Q: The target is a DUF1048 domain-containing protein from Nocardioidaceae: MPKWREEKKRYKQYKARKAQLPASYGETIDAVERYALRFGPATGESVVAMLEELIEIIEKGQKDNVTVREIVGDDPVRFADELLKRYPTNPWAAKEQQRLADTVNHVARSEA

The starting design is an 83-residue minibinder: SGESVRILRRVEDDRGEQFVRFFLSEAAEFAERVFGLSPAEQRARAERFLEENATQVLIMLSDEEYEQLLGVVLREIERAAAQ

A model of the two together, with the target as the first chain:
């Protein structure tokens, strides 16, 4: 089974967890998700990991009767940006890294 | 095709225009490498292409939407073969 199928299963579980939250918390998660995905963690693993971190934060606050405002703070963009920066967002970076490695490995073989 | 337009719009709605341009550029380069292979090999390679370049989208797609996106890649191969 391809690795991304396991990531998809985790994503479905995240969606189910989100649906169980009170509306204000769910709408907050939706807003942060929409914002963050536009900049895009680079892989399925990083997307699902980011969303799992997000919902864990929100679920903990909701369970402890902490309001959305208290969880997110006065600057929702900063909250989302702090979350997002923990995950790679440049999907072509890995491609360029591989291109560099392949080129140098090829060159190095011609030196031997 | 209408299916290709719909799936690419879905991807744009989820990830934005820059990702769609990146994806299509990568698909075109990929197509140039594989258009000479058998149809079965082309499909297998196209599935691996999606795994390498699009899992951030694939995890959100239904099985039908996955097949539609795979169809976009296969059409790029057809375009490459026709040139």
């Amino acid at each position: 089974m391809p690795k991304w199928r396991e990531e998809k299963k985790r994503y479905k579980q995240y969606k189910a967890r989100k649906a169980q939250l009170p509306a204000s918390y769910g709408e907050t998660i939706d807003a942060v998700e929409r914002y963050a995905l536009r900049f895009g963690p680079a892989t399925g693993e990083s997307v699902v990991a980011m969303l799992e971190e997000l919902i864990e934060i929100i679920e903990k606050g909701q369970k402890d009767n902490v309001t959305v405002r208290e969880i997110v703070g006065d600057d929702p963009v900063r909250f989302a940006d702090e979350l997002l920066k923990r995950y790679p967002t440049n999907p072509w970076a890995a491609k360029e890294q591989q291109r560099l490695a392949d080129t140098v490995n090829h060159v190095a073989r011609s030196e031997a | 095709s209408g299916e290709s337009v719909r799936i690419l719009r879905r991807v744009e709605d989820d990830r934005g225009e820059q990702f769609v341009r990146f994806f299509l550029s990568e698909a075109a380069e990929f197509a140039e490498r594989v258009f000479g292979l058998s149809p079965a090999e082309q499909r297998a390679r196209a599935e691996r292409f999606l795994e390498e370049n699009a899992t951030q989208v694939l995890i959100m797609l239904s099985d039908e939407e996955y097949e539609q996106l795979l169809g976009v890649v296969l059409r790029e191969i057809e375009r490459a073969a026709a040139q």

Where do they meet?

A: The site includes the target's helical residues W4, R5, E7, K8, Y11, L37, R38, G44, V47, P91, W92 and K95, and its loop from G40 to T43. The binder meets it with its helices and the loop containing residues 55 to 61. All structures and outcomes here are computed rather than measured, so read each effect as a prediction.

Q: The best design so far is the template. Round 1 makes F19P and I59A. F19 grazes target P91, and I59 rests against target E7, K8, G44 and V47. Which binds more strongly, variant or template?

A: The template, by a large predicted margin. P19 has no steady contact, and A59 keeps only target E7 and K8. Alanine probably underfills the site, and proline may disturb the binder's second helix.

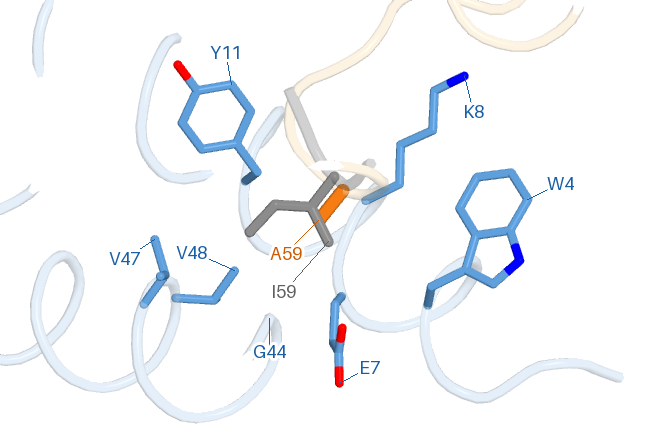
I59A by target W4, E7, K8, Y11, G44 and V47, with the old side chain gray, the new one orange and target residues blue. Throughout, dashed lines are the polar contacts of just the one model drawn; a bond that most other predictions lack is treated as absent in the text.

Q: Round 2 makes D14L and F22W. D14 brushes target L37 and R38, while F22 lies on target P91 and W92. Is binding up, down or flat?

A: Up, in the prediction, and this becomes the template. The L14 backbone hydrogen-bonds to target R38, and W22 keeps the phenylalanine's partners. Either the added bond or the broader ring could be responsible.

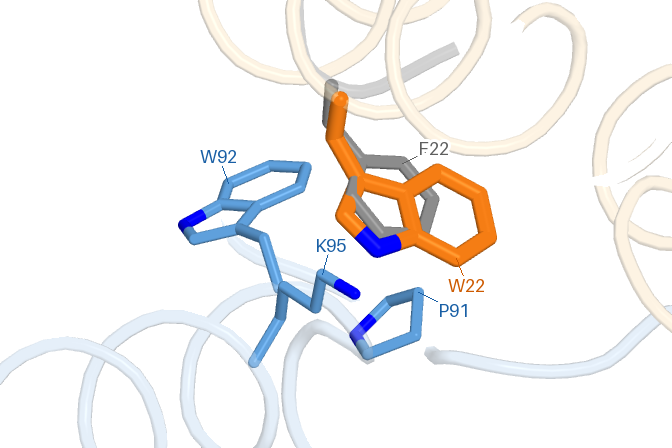
F22W beside target P91, W92 and K95.

Q: Round 3 makes R15K and I59L. R15 hydrogen-bonds to the target backbone at L37 and P41, and I59 touches target E7, K8, G44 and V47. What is the expected effect?

A: It is expected to diminish binding greatly. Yet K15 bonds to target L37, G40, P41 and N90, and L59 adds target Y11, so the contacts don't explain the loss.

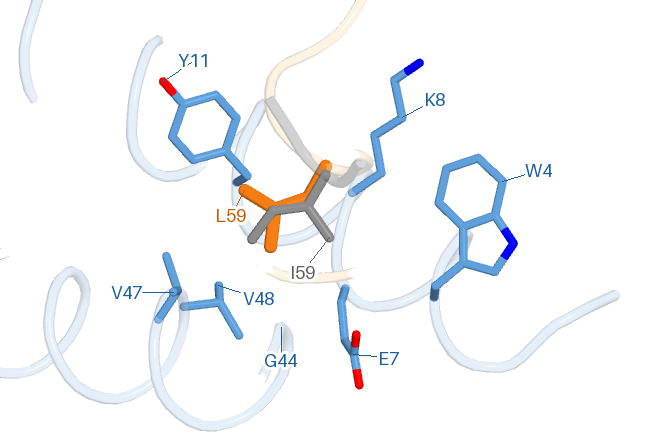
I59L among target W4, E7, K8, Y11, G44 and V47.

Q: Round 4 makes E12F and L14H, where both old residues bond to target R38 through their backbones. Would that tighten or loosen the grip?

A: Loosen it sharply, as modeled. F12 has no lasting contact, H14 leans on target L37, and binder D13 also loses its bond to target R38. New contacts with target E96 and R99 apparently cannot make up for unseating the first helix.

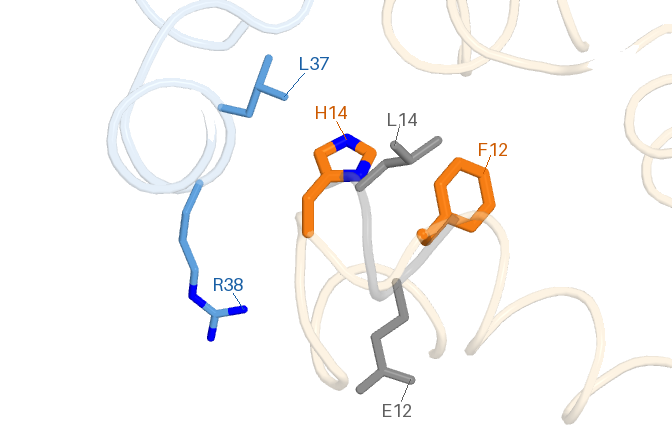
L14H and E12F near target L37 and R38.

Q: Round 5 makes Q18R and Q56G. Q18 touches target W92, while Q56 lies against target A42 and T43 and bonds to the A42 backbone. What is the impact on binding strength?

A: Predicted strength increases, and both edits carry forward. R18 still touches target W92, G56 bonds backbone to backbone with target A42, and binder I59 reaches target Y11. Glycine may let the two loops sit closer, though its share can't be separated from arginine's.

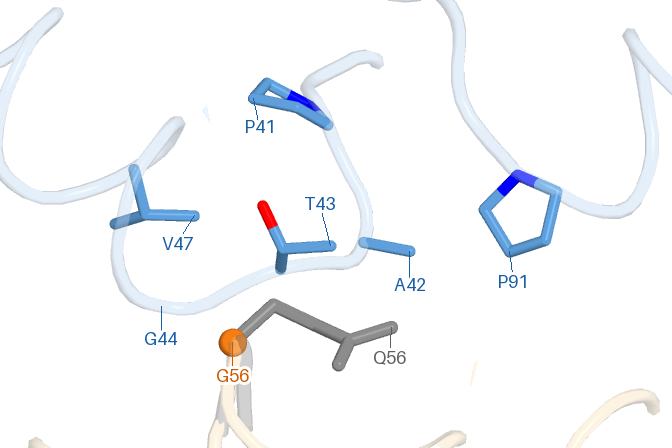
Q56G beside target P41, A42, T43 and G44.

Q: Round 6 makes L58I, at a loop residue resting on target W4. How does it rank against the template?

A: The variant is predicted to bind more strongly and becomes the template. I58 stays on target W4. Binder I59 trades target Y11 and V47 for W4, and binder W22 gains target A42. Branching nearer the backbone may seat the loop more favorably.

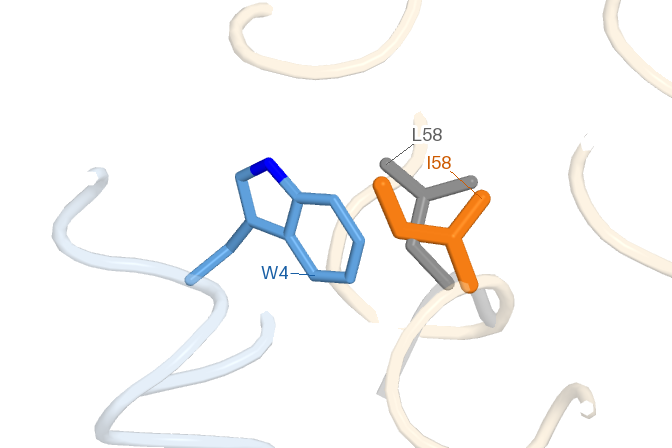
L58I against target W4.

Q: Round 7 makes E51Y in the third helix, where E51 touches target W4. Up, down or flat?

A: Down, by prediction. Y51 touches target K3 and W4, while binder W22 leaves target A42. The ring may be too bulky here, or the negative charge may have suited this lysine-rich stretch of the target.

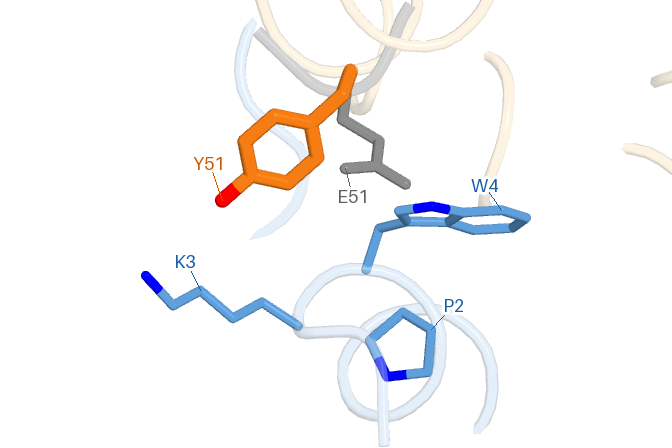
E51Y near target P2, K3 and W4.

Q: Round 8 makes E12A and M60T. E12 now only grazes target R38, and M60 spans target Y11 and L37. What should we expect?

A: Expect much weaker binding. A12 stays marginal, T60 reaches only target Y11, and binder T55 comes off target W4. Threonine is probably too short to bridge the two target helices, though neither edit is isolated.

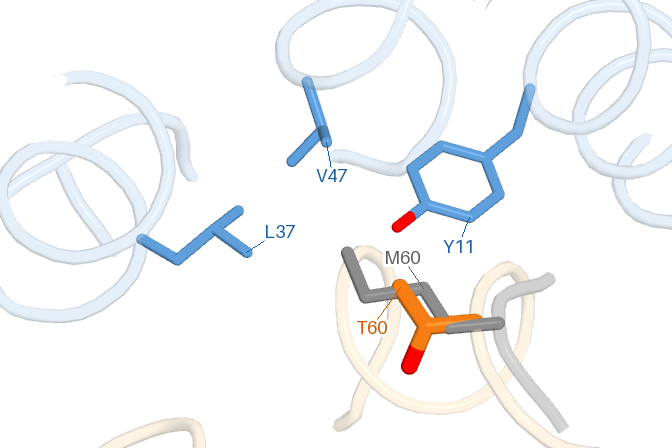
M60T beside target Y11, L37 and V47.

Q: Round 9 makes E51D and L61F. E51 lies against target W4, and the L61 backbone bonds to target K8. Tighter or looser?

A: Looser, in the model. D51 hydrogen-bonds to target W4 in place of the packing, and F61 keeps the backbone bond. The lost packing might matter, but so might the bulkier phenylalanine.

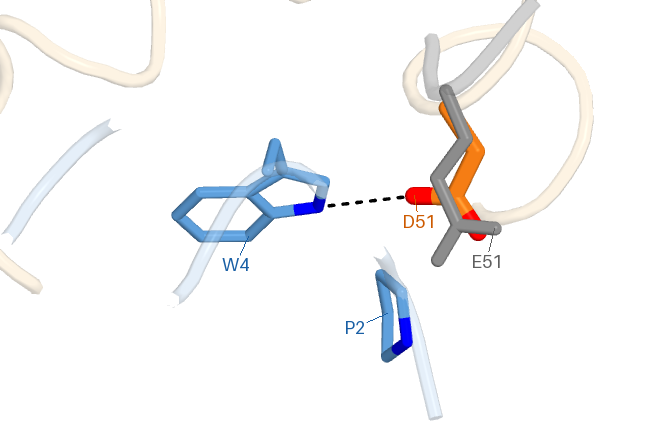
E51D near target P2 and W4.

Q: Round 10 makes L14A and R15I. The L14 backbone bonds to target R38, and R15 bonds to the target backbone at L37, G40 and P41. How does binding strength respond?

A: Computed strength decreases. A14 only skims target L37 and R38, and I15 keeps just the packing against target L37. An isoleucine side chain cannot donate hydrogen bonds, which likely contributes.

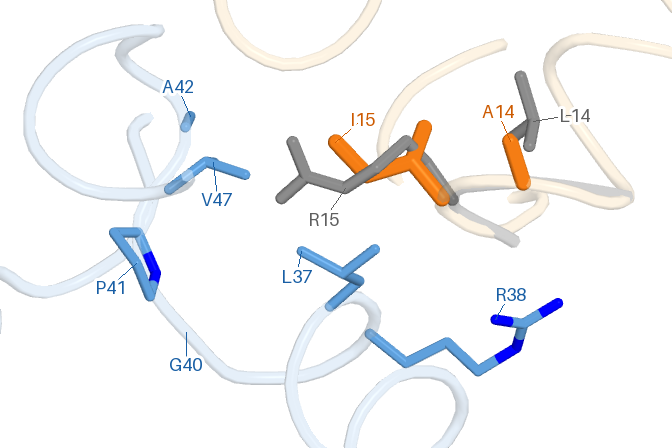
R15I and L14A by target L37, R38, G40 and P41.

Q: Round 11 makes W22Y and T55S. W22 covers target A42, P91 and W92, while T55 touches target W4 and bonds to the backbone of target G44. Which is stronger, variant or template?

A: The prediction favors the template. Y22 loses target A42, and S55 keeps the bond but loses target W4. Both side chains are smaller, so reduced nonpolar contact is a plausible cause.

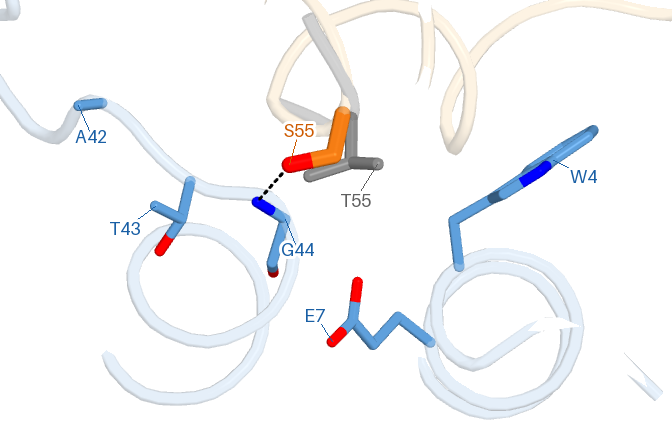
T55S among target W4, E7, A42, T43 and G44.

Q: Round 12 makes G16A and S62H. These loop residues lightly touch target R38 and K8, respectively. Which way does binding go?

A: Down, as computed. Both new residues remain peripheral, but binder W22 and G56 lose their contacts with target A42. The cost may be indirect, through altered loop shape.

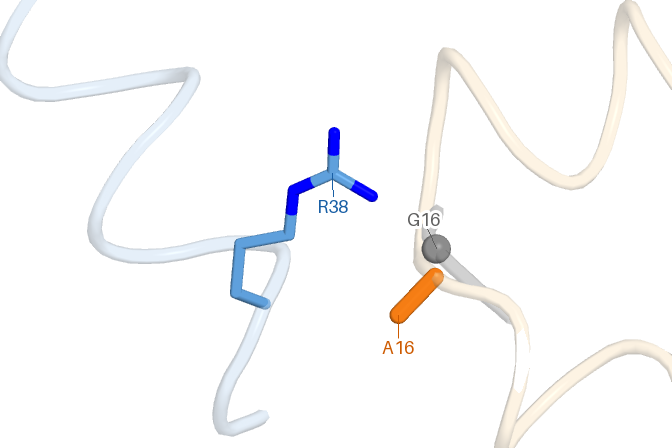
G16A near target R38.

Q: Round 13 makes L14M and I59L. L14 has its backbone bond to target R38, and I59 nestles against target W4, E7, K8 and G44. What effect is expected?

A: A large drop in binding is expected. M14 loses the bond, and L59 swaps target W4 for Y11. Both variants containing I59L fare far worse, suggesting that isoleucine's shape matters, although each includes another edit.

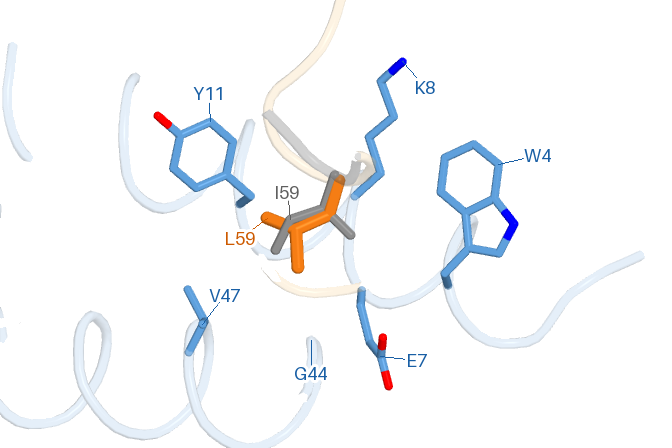
I59L beside target W4, E7, K8, Y11, G44 and V47.

Q: Round 14 makes R15L alone. R15 touches target L37 and bonds to the backbone of target L37, G40 and P41. Does the grip tighten or loosen?

A: The modeled grip loosens greatly. L15 touches target L37 but makes none of those bonds. This suggests that the exposed target backbone wants a long hydrogen-bond donor, for which nonpolar packing is a poor substitute.

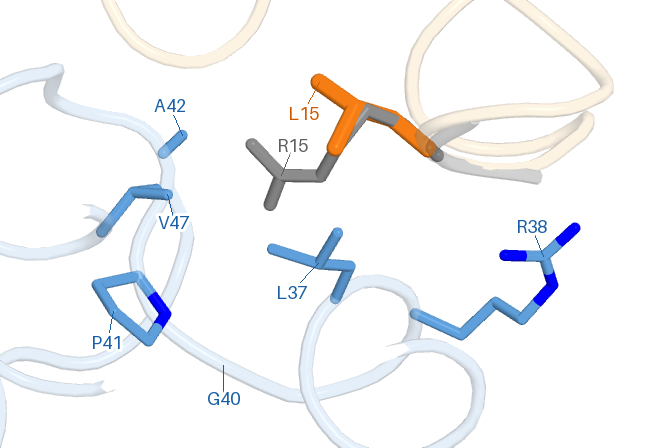
R15L by target L37, R38, G40 and P41.

Q: Round 15 makes G16E, at the glycine that skims target R38. What happens to binding strength?

A: It decreases in the prediction. E16 gains packing with target R38 and W92, but binder R15 loses its bond to target G40, and binder W22 and G56 lose theirs or their packing with target A42. As with alanine, a side chain may hinder a turn that glycine allows.

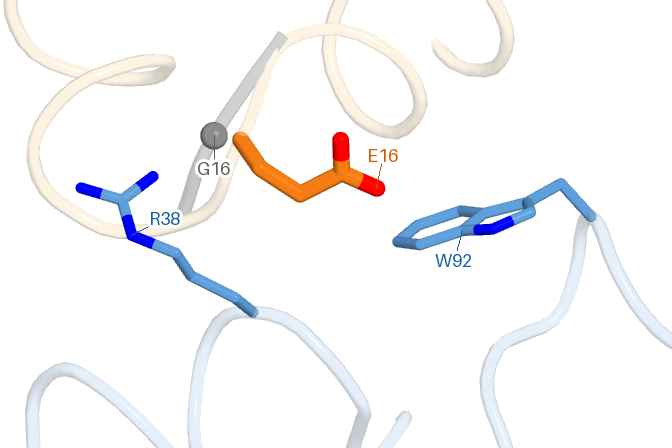
G16E beside target R38 and W92.

Q: Round 16 makes E26R and N53A. E26 forms a salt bridge with target K95, and N53 hardly meets target A42. How do variant and template compare?

A: The template is predicted to be far stronger. R26 puts a positive charge next to target K95, and A53 has no stable contact. Turning attraction into repulsion is the likeliest cause, though N53A may contribute.

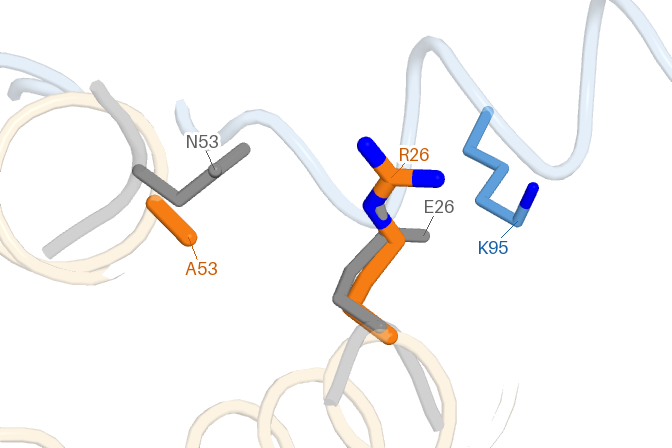
E26R and N53A, with target K95.

Q: Round 17 makes L61F alone, where the L61 backbone bonds to target K8. Up, down or flat?

A: Predicted binding goes down. F61 keeps that bond, but binder W22 and G56 lose their contacts with target A42, perhaps because the ring shifts the loop. This edit could therefore explain round 9 without E51D.

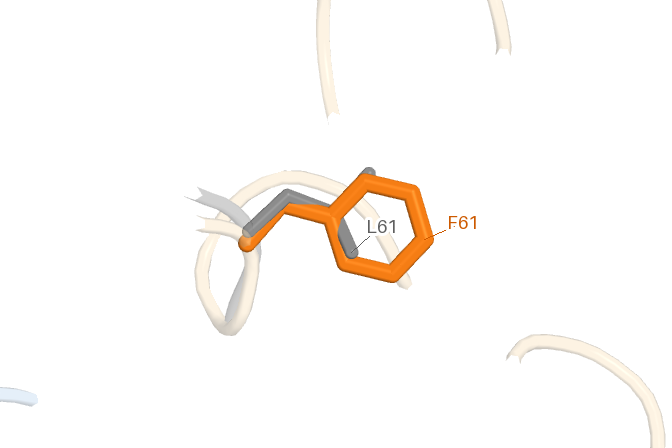
L61F, with no target residue close enough to be drawn.

Q: Round 18 makes R15Y and G56Q. R15 bonds to the backbone of target L37, G40 and P41, and G56 to that of target A42. What is the expected effect?

A: It is expected to diminish binding. Y15 lies on target L37 and P41 without hydrogen bonds, while Q56 bonds to the backbone of target P41 and touches target T43. These contacts probably replace the original bonds only in part.

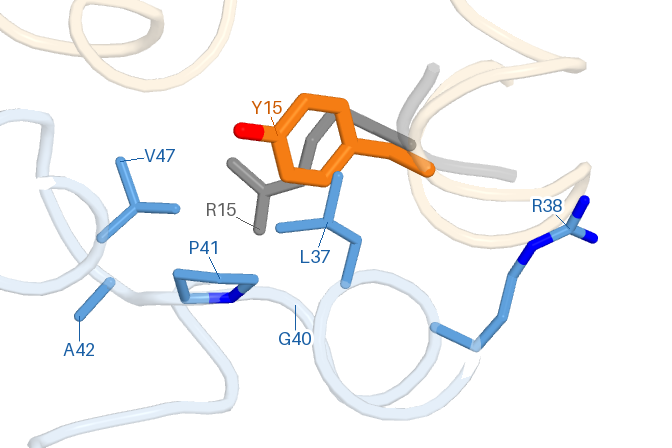
R15Y near target L37, R38, G40, P41 and A42.

Q: Which design is best overall?

A: The round 6 design, carrying D14L, Q18R, F22W, Q56G and L58I. It is predicted to bind far better than the start, and its interface is modeled with confidence. Its sequence is: SGESVRILRRVEDLRGERFVRWFLSEAAEFAERVFGLSPAEQRARAERFLEENATGVIIMLSDEEYEQLLGVVLREIERAAAQ

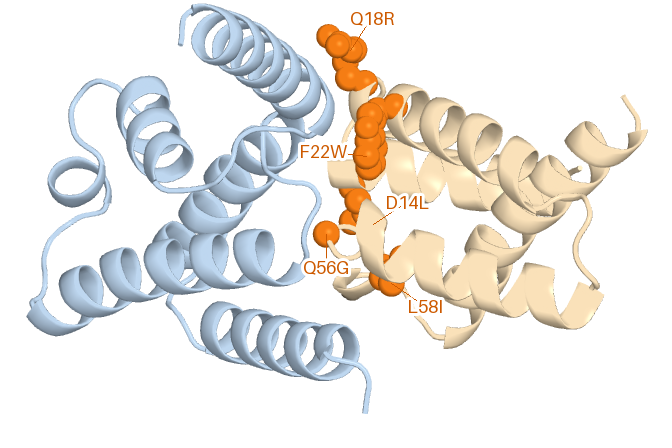
The final complex, with the target pale blue, the binder pale orange and side chains that differ from the start as orange spheres.

Q: What does this target want from a binder?

A: The predictions favor a closely fitted binder loop: T55, I58 and I59 against target W4, and a long, nonpolar M60 across target Y11 and L37. They also favor R15 donating hydrogen bonds to the target backbone, and an acidic E26 facing target K95. Binder E51 and Y66 flank target W4, and binder D63, never edited, pairs with target R5 and K8.

The best model also has L14 bonding to target R38, R18 and a broad aromatic W22 on target W92, and a compact G56 beside target A42. Those arrive in pairs, so I58 is the only gain traced to one edit.

The predictions argue against nonpolar or aromatic replacements at binder position 15, side chains at 16, positive charge at 26, rings at 51 or 61, and shortening or reshaping 59 and 60, although the evidence at 26, 59 and 60 comes from paired edits.